The target is a serine/threonine protein phosphatase from Actinomycetota.

Target sequence: MPKPAHYAVGDGLLAGAYPGTPEAVVALERDDVTVLVDLTHPSDPLPGYGQWLHGARRVAHPIPDMGTPTAGHVMRILDDIDEARANGGTAYVHCLGGVGRTGTVVGCWLMRHGLDRDDPIARIAELRAGIAGGRPSPETPGQVALVRGWKRNW

Starting binder: GPDARAYVYETEDGDYVLVQLIENEDDELVVFPNSKLLTEEEAEEYLEFYPEDYTLATADDFDDDILDAIEELVESGEYNEAVKKIPLKR

Modelled complex:
Amino acid sequence: MPKPAHYAVGDGLLAGAYPGTPEAVVALERDDVTVLVDLTHPSDPLPGYGQWLHGARRVAHPIPDMGTPTAGHVMRILDDIDEARANGGTAYVHCLGGVGRTGTVVGCWLMRHGLDRDDPIARIAELRAGIAGGRPSPETPGQVALVRGWKRNW
Amino acid sequence: GPDARAYVYETEDGDYVLVQLIENEDDELVVFPNSKLLTEEEAEEYLEFYPEDYTLATADDFDDDILDAIEELVESGEYNEAVKKIPLKR
Repeated sequence: MPKPAHYAVGDGLLAGAYPGTPEAVVALERDDVTVLVDLTHPSDPLPGYGQWLHGARRVAHPIPDMGTPTAGHVMRILDDIDEARANGGTAYVHCLGGVGRTGTVVGCWLMRHGLDRDDPIARIAELRAGIAGGRPSPETPGQVALVRGWKRNW
Repeated sequence: GPDARAYVYETEDGDYVLVQLIENEDDELVVFPNSKLLTEEEAEEYLEFYPEDYTLATADDFDDDILDAIEELVESGEYNEAVKKIPLKR
């Protein structure tokens, strides 16, 4: 029953924390998640969750913790998200906490689709308002710079 | 495509660091190191596994103001906590 801390980003996209239990994975599948976009890196000391999936699939896009992905890597991540949406499914993008790396991808996705409301950082904070212990998302100035520099349709 | 540039930068001391340069909406180039100092083996892994994303670079590949920003941030040791902004030359 307990889902990871998460939020709806837009039509067909959820974002949040690592789904670290079988129950978390089941709950995401019940919310129509068809693709889990996993941003954790091998240096993150986390168990896998692939064995708990029944219908959804995992797509790995490792980003080092506290790191800023390259623009090319983000474009590939956003394409995978939008492919899931085009197929009628829902993507769930996550890292460990759902804050830094996840916020970077979410911010760039909002910029791609014109959903940033002229301030993607403020928009992310608004979308995350229901999550207890609110932290800045993304976490680092480099991550913020990538989001703010992202262009429509990239 | 995107205007961001990413490098495996080889320092004069033979260490390596990831560096990104990102154009922002204010006609500035945002410069930051994107890792701690890396060994040659660690740097080679980035070039091997992410060849579409990273280019190997040295000091000769950057204008002086960009190089100064990279070196100042690397020397400070404050990876992921600070950036420098440099007006774009158009």

All the structures and binding changes described here are predictions, not measurements.

The first candidate makes the replacements I22T, E23D, N34Y and E52R in the binder and brings a large predicted loss. No reliable pose emerges, so only the old contacts offer clues. I22 lies against the target's A145 and L146, N34 hydrogen-bonds to the backbone of target T68, and E52 forms a salt bridge with target R76. Swapping those for a smaller polar group, a bulky ring and a like charge could disturb all three sites.

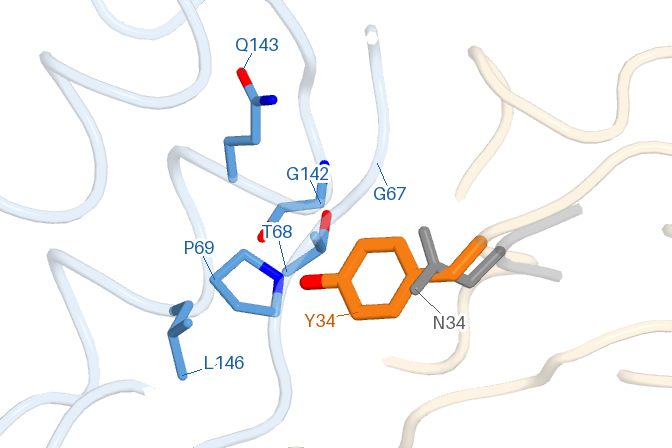
N34Y overlaid on the earlier pose near target G67, T68 and P69, with the old side chain gray, the new one orange and the target's residues blue. In every panel, a dashed line is a polar contact in that particular model; some don't hold up in repeat predictions, and the text doesn't count them.

P2E, F32V and E81D together give a predicted gain and become the running best. On the binder's third strand, valine covers the target's T68 and G142 just as phenylalanine does, so a ring seems unnecessary there. Binder position 2 gives up its packing on the target's A71, M75 and W154, while neighbouring D3 picks up target K151 and A4 picks up target W154. D81 remains marginal, and no single replacement can take the credit.

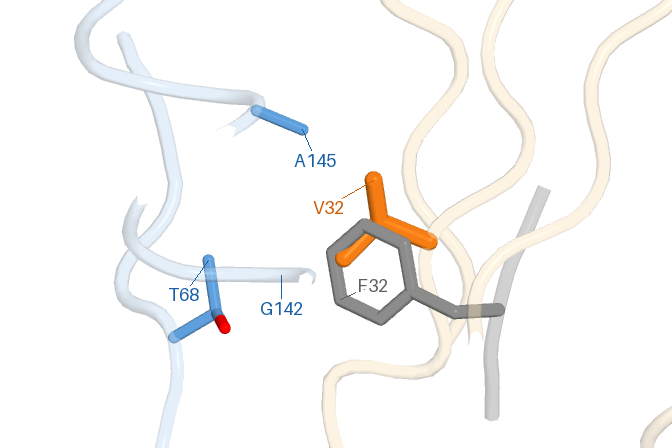
F32V beside the target's T68, G142 and A145.

With E2P, V32F and A82S, the modelled interaction gets much weaker. The binder shifts: its F32 now rests on target L146, and its I22 leaves that leucine for the target's A71 and W154. The newly gained contacts of binder D3 and A4 disappear. Two of these replacements merely restore starting residues, so the size of the loss is hard to explain from them alone.

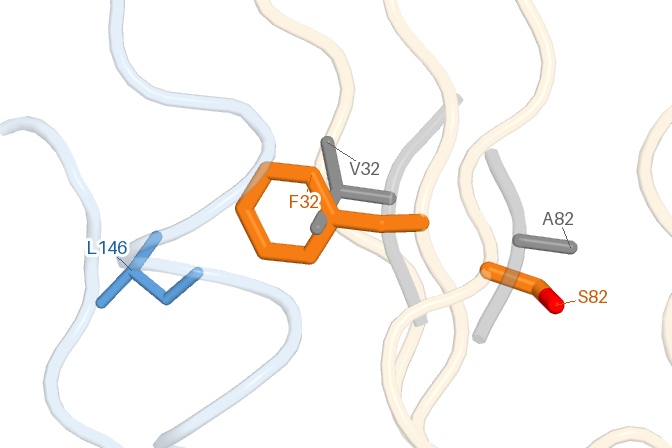
V32F and A82S with target L146, the old binder overlaid on the new pose.

D3I, D53S and N80T make the binder far less likely to bind, by the model, and leave it without a dependable pose. The likeliest cause is removal of binder D53, a loop residue that hydrogen-bonds to target T70 and pairs with target R76. Serine is shorter and uncharged, so it cannot supply that salt bridge. Replacing binder D3, which lies against the target's K151 and W154, may also matter.

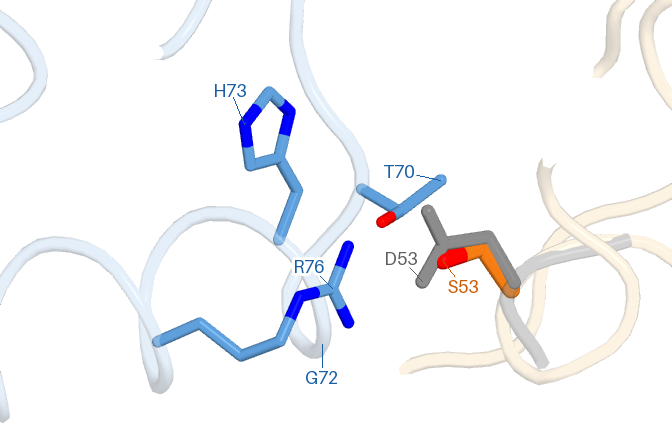
D53S overlaid on the earlier pose, near the target's T70, H73 and R76.

The combination E2D, A6S, D81V and V83M is expected to hurt badly, and the model cannot place the binder with confidence. In the running best, binder A6 sits against target T70 and binder V83 against target P141. A polar serine or a longer methionine might fit these small nonpolar contacts poorly, though that remains conjecture.

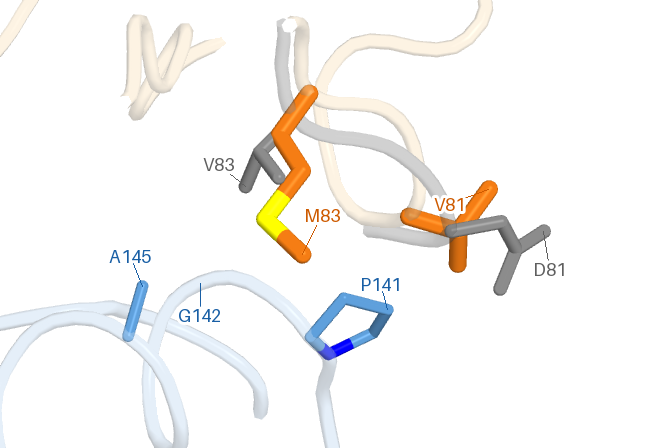
V83M and D81V with the target's P141, G142 and A145.

A large predicted loss follows I22V, E25A, D53I and Y54V, with no trustworthy pose. The binder's D53 and Y54 both contact target T70, and these replacements remove the carboxylate and the aromatic ring at once. Valine also shortens the side chain at binder position 22, which in the running best reaches L146 and G149 on a target helix.

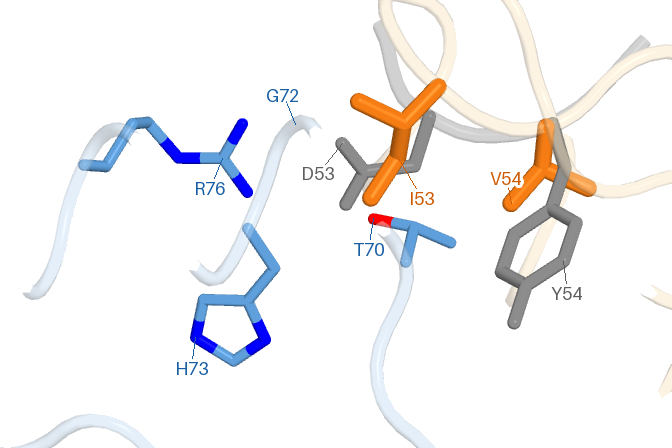
D53I and Y54V overlaid on the earlier pose, near the target's T70, H73 and R76.

G1I, N80F and V83E weaken the modelled interaction. Yet binder I1 gains packing on the target's M75 and W154, and F80 settles against the target's M66 and G67. Binder E83 still touches target P141, but puts a charge against a nonpolar ring, and binder V32 loses target T68. Those costs may outweigh the added packing.

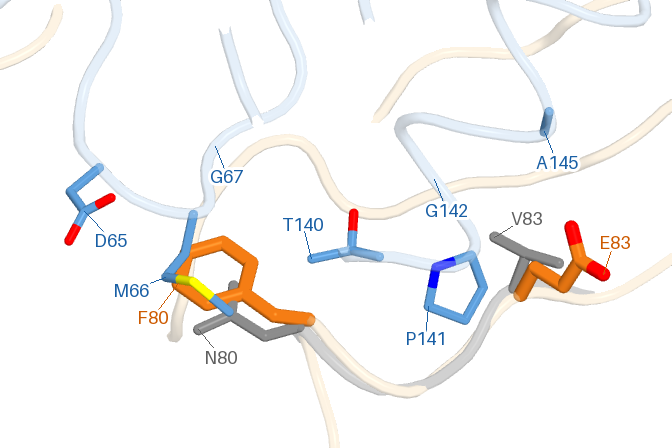
N80F and V83E with the target's M66, G67 and P141.

L18P, I66V, N80Y and A82S are expected to help, and all four are carried forward as the running best. Where asparagine only grazes the target, binder Y80 lays a ring on target M66, a favourable pairing of aromatic and methionine side chains. Elsewhere, binder N34 adds a backbone-to-backbone hydrogen bond with target T68, and binder F49 meets the target's P42 and P62. The binder's P18 and V66 make no persistent contact and S82 hardly any. Tyrosine is thus the most visible contributor, although indirect effects of the others remain possible.

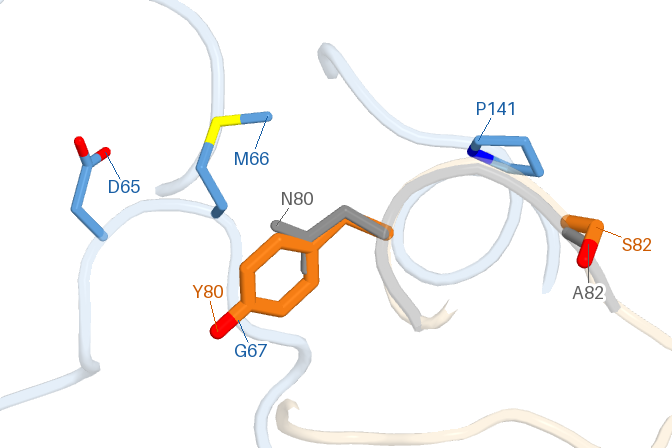
N80Y and A82S with the target's D65, M66, G67 and P141.

For E23N, F49H and S82F, the result is a predicted loss. F49, on the binder's first helix, lies against the target's P42 and P62, and histidine holds neither. Proline rings probably favour the more hydrophobic partner. Binder N23 keeps the hydrogen bond to target K151, which uses the binder's backbone, while F82 finds no lasting contact.

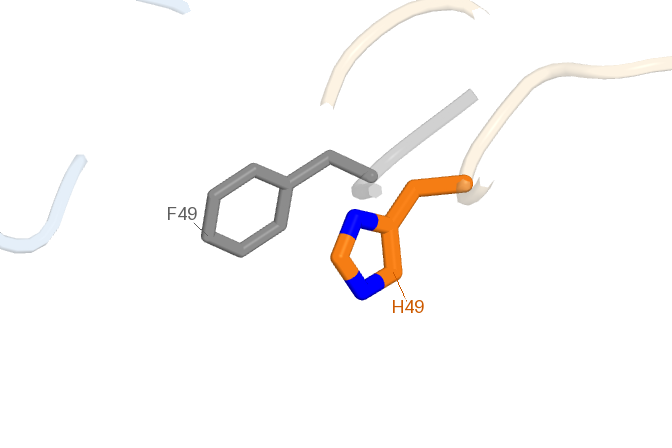
F49H, with the old binder overlaid on the new pose and no target residue close enough to draw.

The binder is much less likely to bind, by the model, with E23Q, V30L, F49N and Y80M. Its N49 loses both target prolines, and the flexible M80 only brushes target M66. Binder N34 also loses a hydrogen bond to the backbone of target T68. Binder L30 does gain packing on target A145, but that apparently cannot make up for the loss of both aromatic contacts.

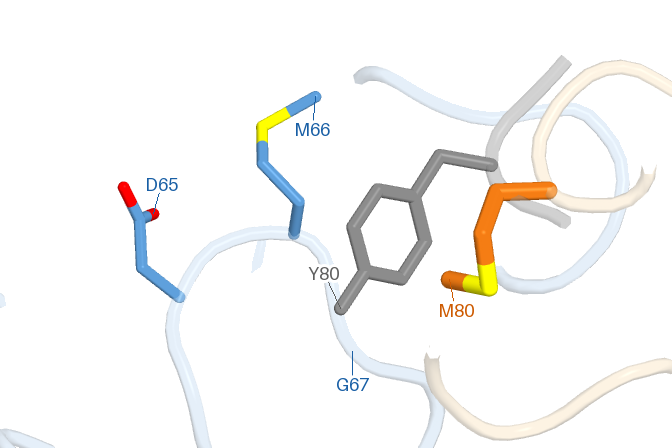
Y80M near the target's D65, M66 and G67.

E23Y, E25D, V32A and Y80F produce a large predicted loss. Binder F80 still rests on target M66, so the other replacements look more suspect. Alanine at binder position 32 loses target T68 and scarcely reaches G142, suggesting that it is too small. The shorter binder D25 drops the salt bridge that E25 makes with target R117, and binder Y23 loses the backbone bond to target K151.

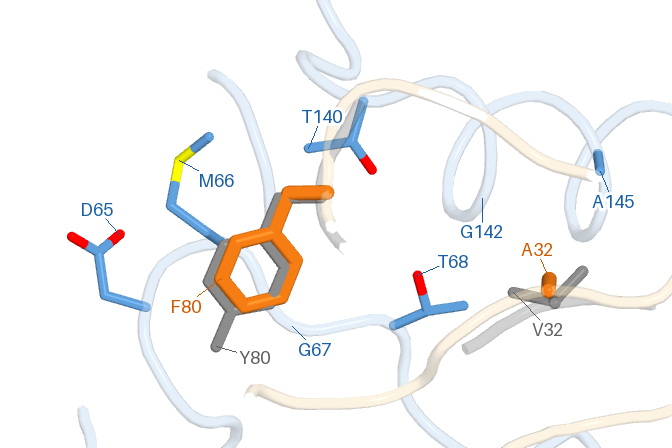
Y80F and V32A with the target's M66, T68 and G142.

The modelled interaction gets weaker with V32F, F49D and Y80G. Binder F32 trades target T68 for A145 and L146 while keeping G142. Binder D49 abandons the target prolines, and G80 has no side chain to offer target M66. New polar contacts appear, including a restored salt bridge from binder E52 to target R76, but they do not seem to repay the lost packing.

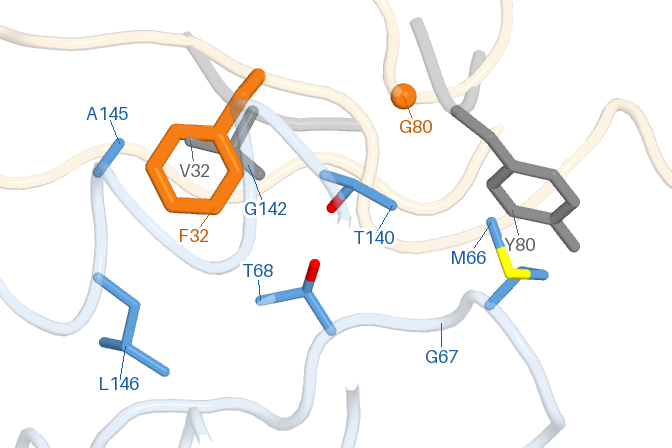
V32F and Y80G with the target's M66, T68, G142, A145 and L146.

I22L, N34I and Y80L are expected to hurt considerably. Binder L22 keeps target L146 but misses G149, and L80 only skims target M66. Isoleucine at binder position 34 preserves the backbone pairing with target T68, but has no amide for the side-chain hydrogen bond. The binder's F49 and Y50 also lose their hold around target P62. Being hydrophobic does not appear sufficient at these positions.

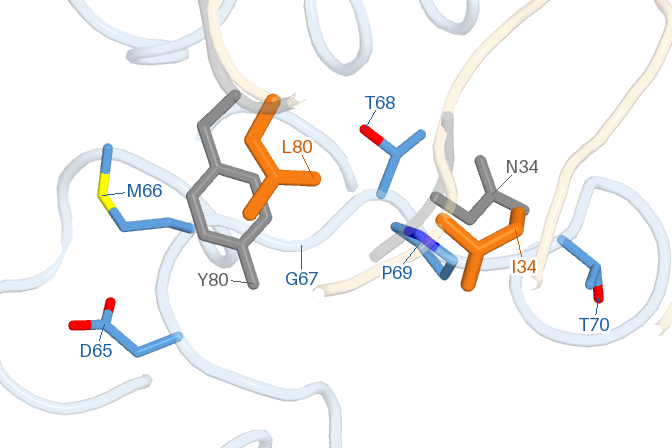
N34I and Y80L with the target's M66, G67, T68 and P69.

A large predicted loss accompanies Q20H, N34D, D63T and V66I. Q20, on the binder's second strand, hydrogen-bonds to the backbone of the target's P69 and A71, whereas histidine bonds to that of T68 instead. Binder D34 loses both hydrogen bonds to target T68 and barely stays in contact. Since binder positions 63 and 66 have no stable contact with the target, disruption along this target loop is the simplest reading.

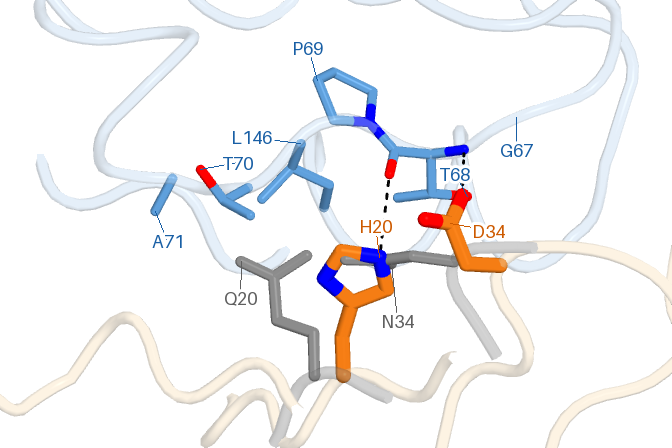
Q20H and N34D with the target's T68, P69, T70 and A71.

N34D, K36P, Y80G and K84Y leave the modelled interaction far weaker. This time binder D34 retains the backbone pairing with target T68, but the side-chain bond is again missing. That would fit a need for asparagine's amide as a hydrogen-bond donor, which aspartate lacks. Binder G80 also gives up its packing on target M66, while P36 and Y84 make no sustained contact.

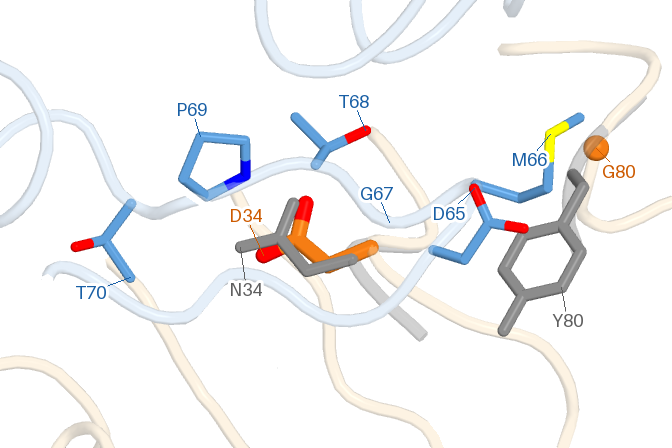
N34D and Y80G with the target's M66, G67, T68 and P69.

E23R, E25A and Y50R leave predicted binding essentially unchanged, and the running best stays. Binder R23 keeps the backbone bond to target K151, but A25 loses the salt bridge to target R117. Binder R50 still packs on target H73, though it loses tyrosine's hydrogen bond to the backbone of target P62 and brings a positive charge near target R76. The lost bonds may be dispensable, as the contacts show no obvious compensation.

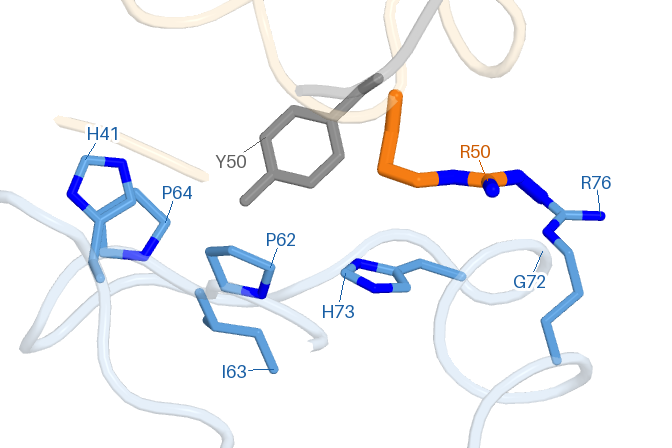
Y50R with the target's P62, H73 and R76.

With A4E, Q20S, V32E and D53T, the model finds binding much less likely and offers no reliable pose. Glutamates replace the small nonpolar groups facing the target's W154 and T68/G142. Serine is probably too short to make binder Q20's hydrogen bonds, and threonine cannot reproduce binder D53's salt bridge to target R76. Any of these could contribute.

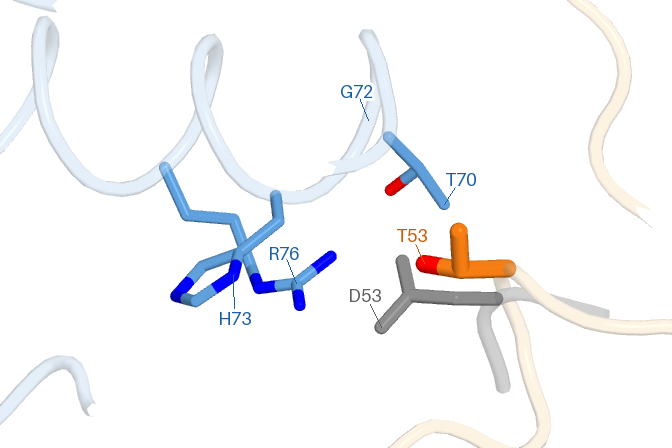
D53T overlaid on the earlier pose, near the target's T70, H73 and R76.

The best design overall is the eighth candidate, which carries P2E, L18P, F32V, I66V, N80Y, E81D and A82S. It has a confidently modelled interface and a large predicted gain over the start.

Final binder: GEDARAYVYETEDGDYVPVQLIENEDDELVVVPNSKLLTEEEAEEYLEFYPEDYTLATADDFDDDVLDAIEELVESGEYYDSVKKIPLKR

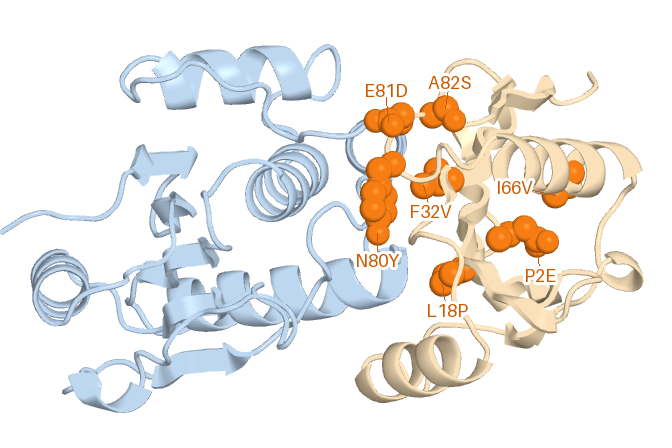
The whole final complex, with the target pale blue, the binder pale orange and side chains that differ from the start as orange spheres.

The predictions favor a binder that grips the target's M66–A71 stretch with well-placed polar groups. At binder positions 20 and 34, that means glutamine and asparagine bonding to the target backbone. At 53 it means aspartate, engaging target T70 and R76, with binder A6 and Y54 also against T70. Every candidate that replaces N34 or D53 shows a large predicted loss, although each carries other replacements too.

Around this core, the model prefers aromatic rings at binder 49, for the target's P42 and P62, and at binder 80, for target M66. It favors compact hydrophobic side chains elsewhere on the binder: I22 for the target's L146 and G149, V32 for T68 and G142, V83 for P141, and A4 for W154. Binder positions 23, 25 and 50 look more tolerant.

The predictions argue against removing the charge at binder 53, the amides at 20 and 34 or the rings at 49 and 80, and against putting charges on the small nonpolar contacts. Because no replacement is tested alone, these preferences are inferences from the pattern across candidates.